# Design review: a minibinder for ribosomal protein L24e

The target is 50S ribosomal protein L24e from the Asgard group.

Target sequence: MVGTQKCTFCGKDIEPGTGIAYVLTKDGSVHWFCSNKCKKARIDRKMRPRDTKWTKGFQKGGKAR

Starting binder: SEDEIVERARREGRLVIWIDPDPDAPGAKPAVILFPPKADSADEMRREVRRRIREAARRNPAISPANVRKAIRVGDRVADTYVALQAAQ

This is the structural model for those sequences.
């Protein structure tokens, strides 16, 4: 089965060969995003999936404190 | 615009590689590279991706050599994915 990447932010499957592979400067890790919306949310706005209701990682009552 | 480039790549079935600039280069912009849609083999795809990444880095001096190397590693993984995508279509 061809490996499907999951979006680092929203958790949705990304069609193989598409999407965004974001190379972080500070540690060289690669983050996968399904769309520019998710890339902006994670990278620019520094949102967390666990705090964001429309993601699969959302956790009500998360330990934000 | 960056949004238009990403949307175009999505419609064309292409991957976008986004490379952060060197944090020591003030005002630097990220490099955005579109992969071509087809190659005859994973090795050919890998070579083309590396060429495009190096060219983009030359045009954007804020991209550090370390990040160029990391982007090349991404390209190697994508070459395998791109061949698999071609086989699925």
């Amino acid at each position: 089965m061809v490996g499907t990447q999951k979006c680092t932010f929203c958790g949705k499957d990304i069609e193989p060969g598409t999407g965004i592979a974001y190379v972080l400067t500070k540690d060289g890790s690669v983050h996968w995003f399904c769309s520019n919306k998710c890339k902006k949310a994670r990278i620019d706005r520094k949102m967390r999936p666990r705090d964001t209701k429309w993601t699969k990682g959302f956790q009500k009552g998360g330990k934000a404190r | 615009s960056e949004d238009e480039i990403v949307e175009r790549a999505r419609r064309e079935g292409r991957l976008v590689i986004w490379i952060d600039p060197d944090p020591d280069a003030p005002g630097a912009k990220p490099a955005v590279i579109l992969f071509p849609p087809k190659a005859d083999s994973a090795d050919e795809m890998r070579r083309e991706v590396r060429r495009r990444i190096r060219e983009a880095a030359r045009r954007n001096p804020a991209i550090s050599p370390a990040n160029v190397r990391k982007a090349i590693r991404v390209g190697d993984r994508v070459a395998d994915t791109y061949v698999a995508l071609q086989a699925a279509q």

All structures and outcomes here come from computation, and none has been measured by experiment.

## 1. D20Y

Binder Asp20, in a loop, hydrogen-bonds to target Tyr22 and Thr25, contacts Leu24 and pairs backbones with Val23. The tyrosine variant scores below the start. Its placement is uncertain, but losing the carboxylate probably disrupts this polar network.

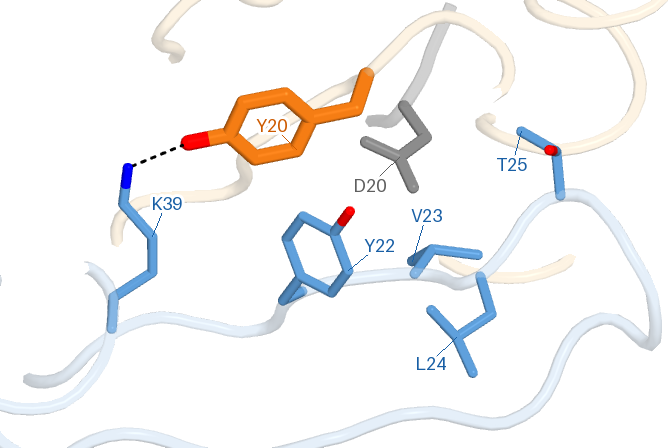
D20Y, with the old side chain gray, the new one orange, and target residues including Tyr22 and Thr25 blue. Only one of the repeated predictions is pictured each time, with dashes for its possible hydrogen bonds; only those that persist from model to model count as bonds in the text.

## 2. E2R/A71V

Binder Glu2 in helix 1 grazes target Asn36, and binder Ala71 in helix 3 grazes target Val23. Predicted affinity is far lower with both changed. No reliable pose emerges, and such slight original contacts do not explain the loss.

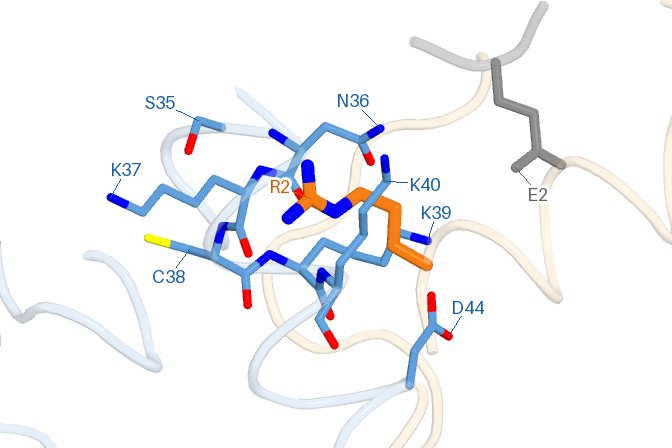
E2R laid onto the earlier pose, near target Asn36, Lys39 and Lys40.

## 3. V16R

Binder Val16, in strand 1, pairs backbones with target Gly19 and Ala21 and rests against Ile20. Predicted affinity is about unchanged, so the start remains the running best. Arginine keeps these contacts, although helix 1 loses links to target Asn36 and Lys40. The tolerance may reflect pairing that needs only main-chain atoms.

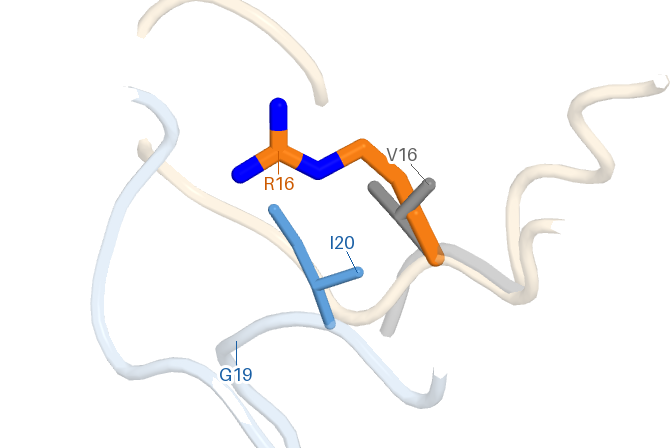
V16R beside target Gly19 and Ile20.

## 4. V16L/D20I

This step alters binder Val16, against target Ile20, and binder Asp20, bonded to target Tyr22 and Thr25. The result is a poorer predicted binder, with no dependable pose. Isoleucine's side chain cannot hydrogen-bond, a plausible cause, though neither change is isolated.

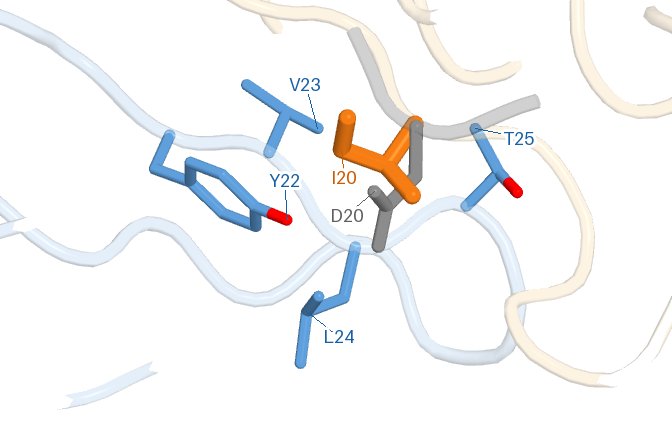
D20I beside target Tyr22 through Thr25.

## 5. R14H/Y82F

The binder's loop residue Arg14 skims target Gly17 through Gly19, and its helix 3 residue Tyr82 skims target Gly17. The variant is predicted to bind more weakly. Its position is unresolved, and these marginal contacts offer no explanation.

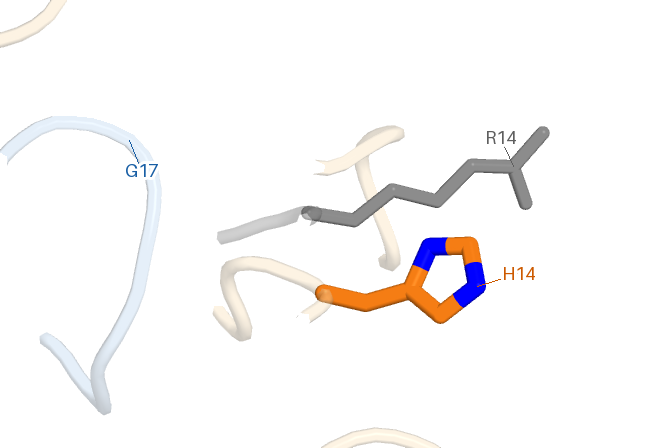
R14H near target Gly17.

## 6. E2I/D20I

Isoleucine replaces binder Glu2, just reaching target Asn36, and binder Asp20, lying along target Tyr22 through Thr25. The pair scores below the running best and cannot be placed reliably. It shares D20I with step 4, which casts suspicion on the lost carboxylate.

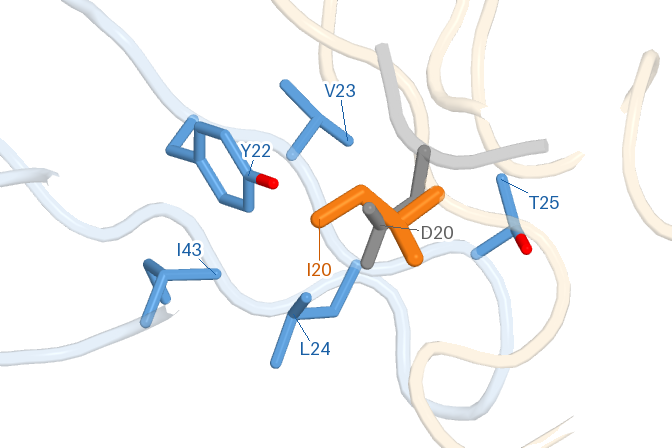
D20I with target Tyr22, Thr25 and Ile43.

## 7. D3L/V6Y/A71L

In helix 1, binder Asp3 hydrogen-bonds to target Asn36 and forms a salt bridge with Lys40, while binder Val6 contacts target Ile20 and Asn36. Binder Ala71 brushes target Val23. Predicted affinity is lower after these changes. Removing the salt bridge may contribute, but there is no trustworthy pose to check.

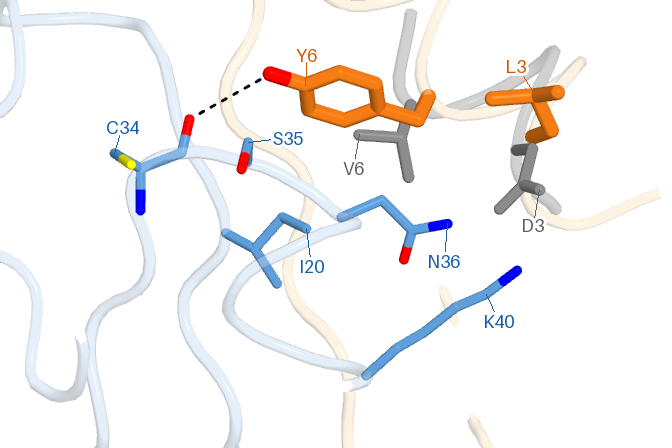
V6Y and D3L near target Ile20, Asn36 and Lys40.

## 8. L15I/D20V/Y82F

Binder Leu15, in a loop, pairs backbones with target Gly17 and contacts Thr18 and Gly19. Binder Asp20 bonds to target Tyr22 and Thr25, and binder Tyr82 grazes target Gly17. This variant is a poorer predicted binder. Its geometry is uncertain, though a nonpolar residue at binder position 20 is again suspect.

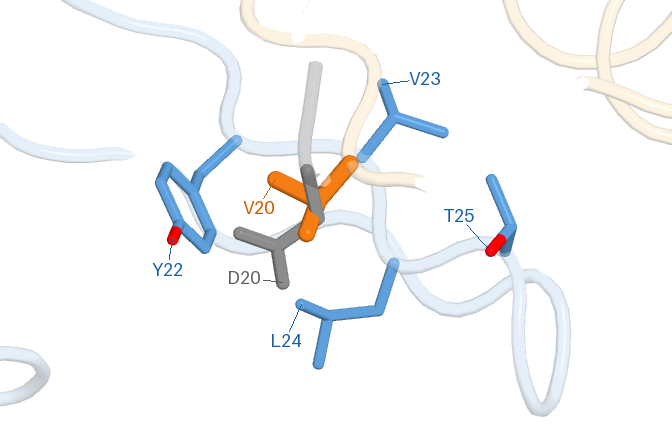
D20V beside target Tyr22 through Thr25.

## 9. I17L

Binder Ile17, in strand 1, only just reaches target Ala21. The leucine variant is predicted to bind more tightly and becomes the running best. Leucine sits against target Ala21, and binder Val74 and Val78 gain contact with target Val23 and Trp32, respectively, though some links to target Thr25 disappear. Moving the side-chain branch outward probably improves the hydrophobic fit.

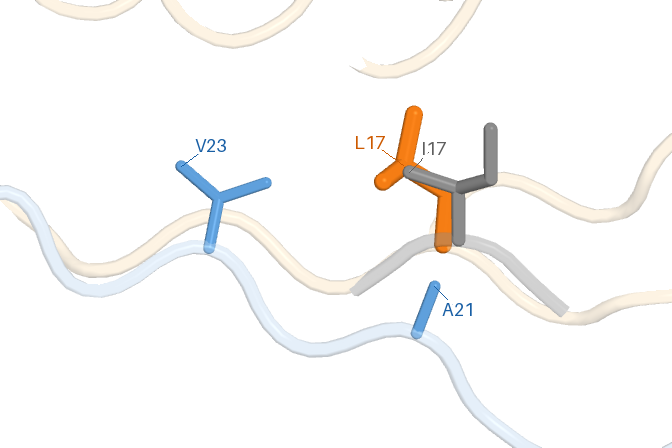
I17L beside target Ala21 and Val23.

## 10. D3E/L17R/D20T

Binder Asp3 bonds to target Asn36 and Lys40, binder Leu17 contacts target Ala21, and binder Asp20 bonds to target Tyr22. Changing all three scores far below the running best. No convincing pose results. A charge at the hydrophobic Ala21 contact and the missing carboxylate could both contribute.

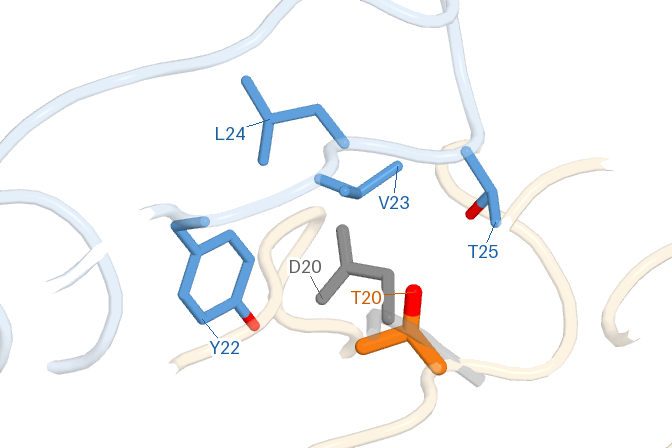
D20T laid onto the earlier pose, beside target Tyr22 through Thr25.

## 11. V6E/L85R

Binder Val6 contacts target Ile20 and Asn36, and binder Leu85, in helix 3, contacts target Val2 and Pro16. The variant is a better predicted binder, and both changes carry forward. Arginine forms a salt bridge with target Glu15, hydrogen-bonds to the Pro16 backbone and touches Thr18. Since glutamate retains only the Asn36 contact, arginine is the likelier contributor, though it is not tested alone.

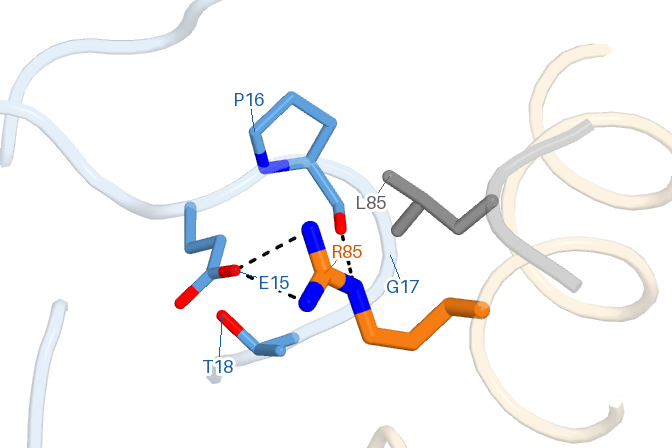
L85R near target Glu15 through Thr18, with the old binder laid onto the new pose.

## 12. E2D/K70M

Binder Glu2 has no consistent partner. Binder Lys70, in helix 3, lies across target Val23, Gly28 and Val30 and hydrogen-bonds to the Gly28 backbone. Predicted affinity is far lower for this pair, and the pose is unresolved. Methionine cannot donate that hydrogen bond, which may matter.

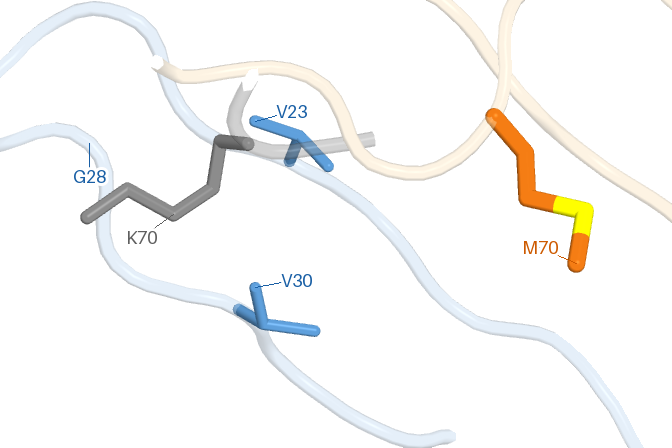
K70M laid onto the earlier pose, near target Val23, Gly28 and Val30.

## 13. E6V/L15P/V78M

Binder Glu6 contacts target Asn36, binder Leu15 contacts target Gly17, Thr18 and Trp32, and binder Val78 also meets that tryptophan. The combination scores above the running best and replaces it. Methionine spans target Ala21 and Trp32, the restored valine keeps the Asn36 contact, and proline only skims the target. Binder Arg10 also gains contacts with target Ile20 and Cys34. Methionine's reach may fill the hydrophobic patch better, but its share is not isolated.

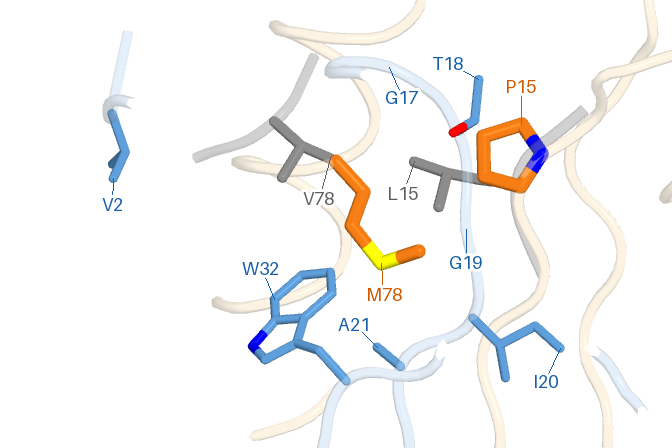
L15P and V78M near target Thr18, Ala21 and Trp32.

## 14. G13H/Y82H

Binder Gly13, in a loop, grazes target Gly17 and Thr18, and binder Tyr82 grazes target Gly17. Predicted affinity is higher with the two histidines, and both are kept. Binder His82 hydrogen-bonds to the target Gly17 backbone, while binder His13 remains peripheral. The smaller ring at position 82 plausibly puts a polar group at a better distance.

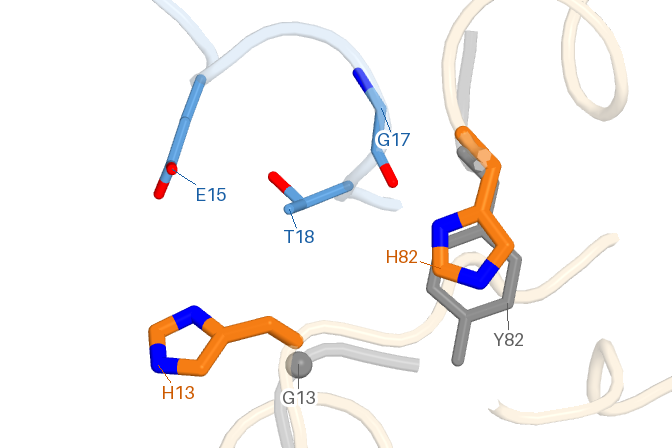
G13H and Y82H near target Glu15, Gly17 and Thr18.

## 15. D20E

Binder Asp20 hydrogen-bonds to target Tyr22, Val23 and Thr25. Glutamate scores about level with the running best and is not adopted. It loses the Tyr22 hydrogen bond but still bonds to Val23 and Thr25, suggesting that a carboxylate of either length can serve.

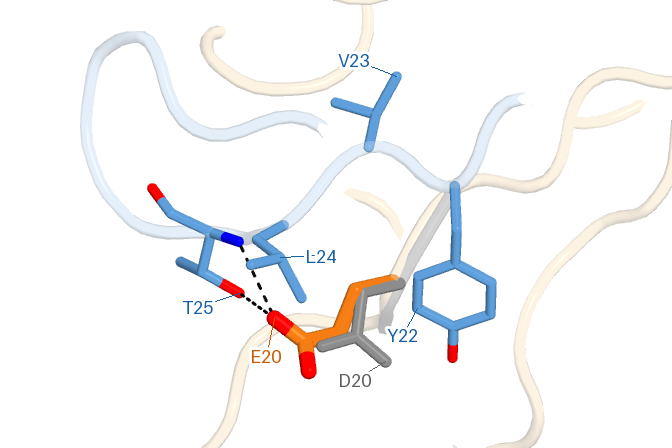
D20E beside target Tyr22 through Thr25.

## 16. W18E/D20F

Binder Trp18, in strand 1, lies against target Tyr22 and Lys39, while binder Asp20 bonds to target Tyr22 and Thr25. The variant is predicted to bind far more weakly. Backbone pairing survives and glutamate forms a salt bridge with target Lys39, but the aspartate's side-chain bonds vanish, as does binder His82's bond to target Gly17. The new charge pair apparently cannot replace those bonds and the large aromatic surface.

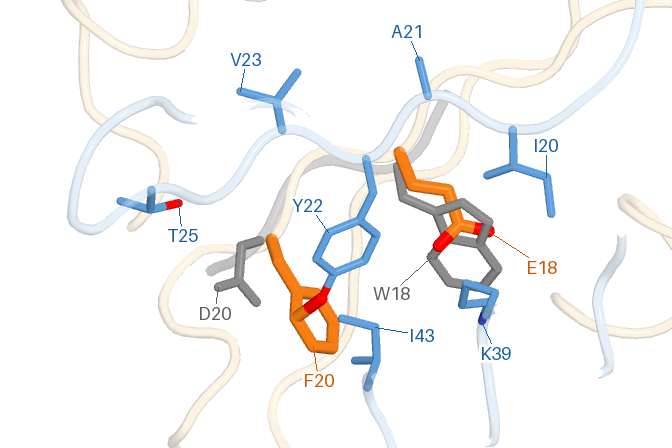
W18E and D20F near target Tyr22, Thr25 and Lys39.

## 17. P30Y/N67L/K70T

Binder Pro30, in a loop, brushes target Tyr22. In helix 3, binder Asn67 skims target Val23 through Thr25, and binder Lys70 contacts target Val23. The result is a much poorer predicted binder. Leucine and threonine both touch target Val23, and tyrosine finds no steady partner. Leucine also meets target Thr25 while binder Asp20 and Pro23 lose contacts there, so it may displace their loop.

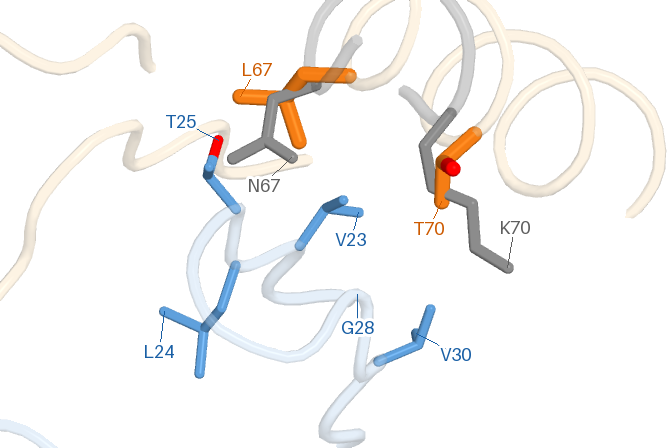
N67L and K70T near target Val23, Thr25 and Gly28.

## 18. P15L/W18F/H82Y

Binder Pro15 contacts target Thr18, binder Trp18 contacts target Tyr22 and Lys39, and binder His82 bonds to target Gly17. This variant scores below the running best. Leucine and phenylalanine keep their predecessors' contacts and add others, but tyrosine loses the Gly17 hydrogen bond. That loss fits step 14, although the other changes may share the cost.

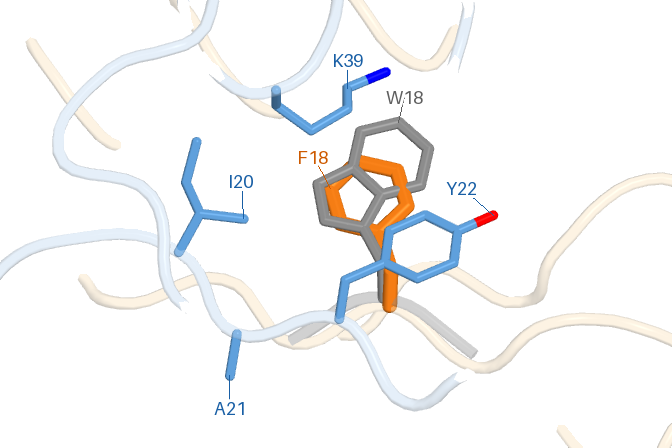
W18F among target Ile20, Tyr22 and Lys39.

## The resulting design and what the target favors

The overall best comes from step 14 and is a far better predicted binder than the start, differing by G13H/L15P/I17L/V78M/Y82H/L85R.

Final binder: SEDEIVERARREHRPVLWIDPDPDAPGAKPAVILFPPKADSADEMRREVRRRIREAARRNPAISPANVRKAIRVGDRMADTHVARQAAQ

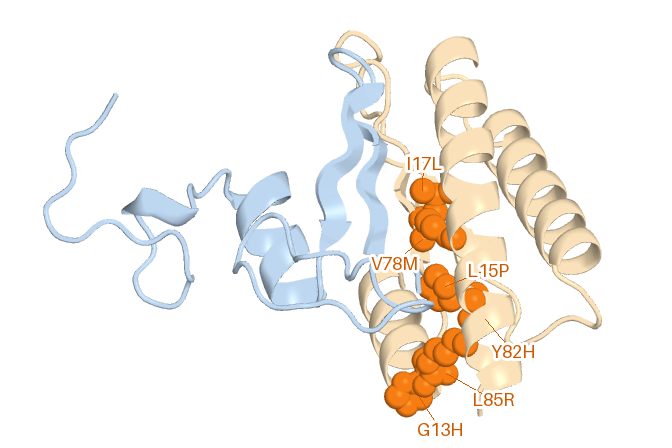
The final complex, with the target pale blue, the binder pale orange and side chains that differ from the start as orange spheres.

The predictions favor a binder strand whose positions 16 and 18 pair backbones with target Gly19, Ala21 and Val23. Around it, they favor hydrophobic side chains: binder Leu17 and Met78 over the target's Ala21 and Trp32 patch, and binder Trp18 against target Tyr22 and Lys39. Binder position 20 does best with a carboxylate facing target Thr25.

At the edges, the favored designs set binder Asp3 against target Lys40, binder Arg85 against target Glu15, and binder His82 at the target Gly17 backbone. They also retain binder Lys70 across target Val23. Among the gains, only I17L is isolated, so the other assignments are tentative.

The predictions argue against uncharged replacements for binder Asp20. On the weaker evidence of combined changes, they also disfavor charges at binder positions 17 and 18, replacing Lys70, and crowding the binder loop that meets target Thr25.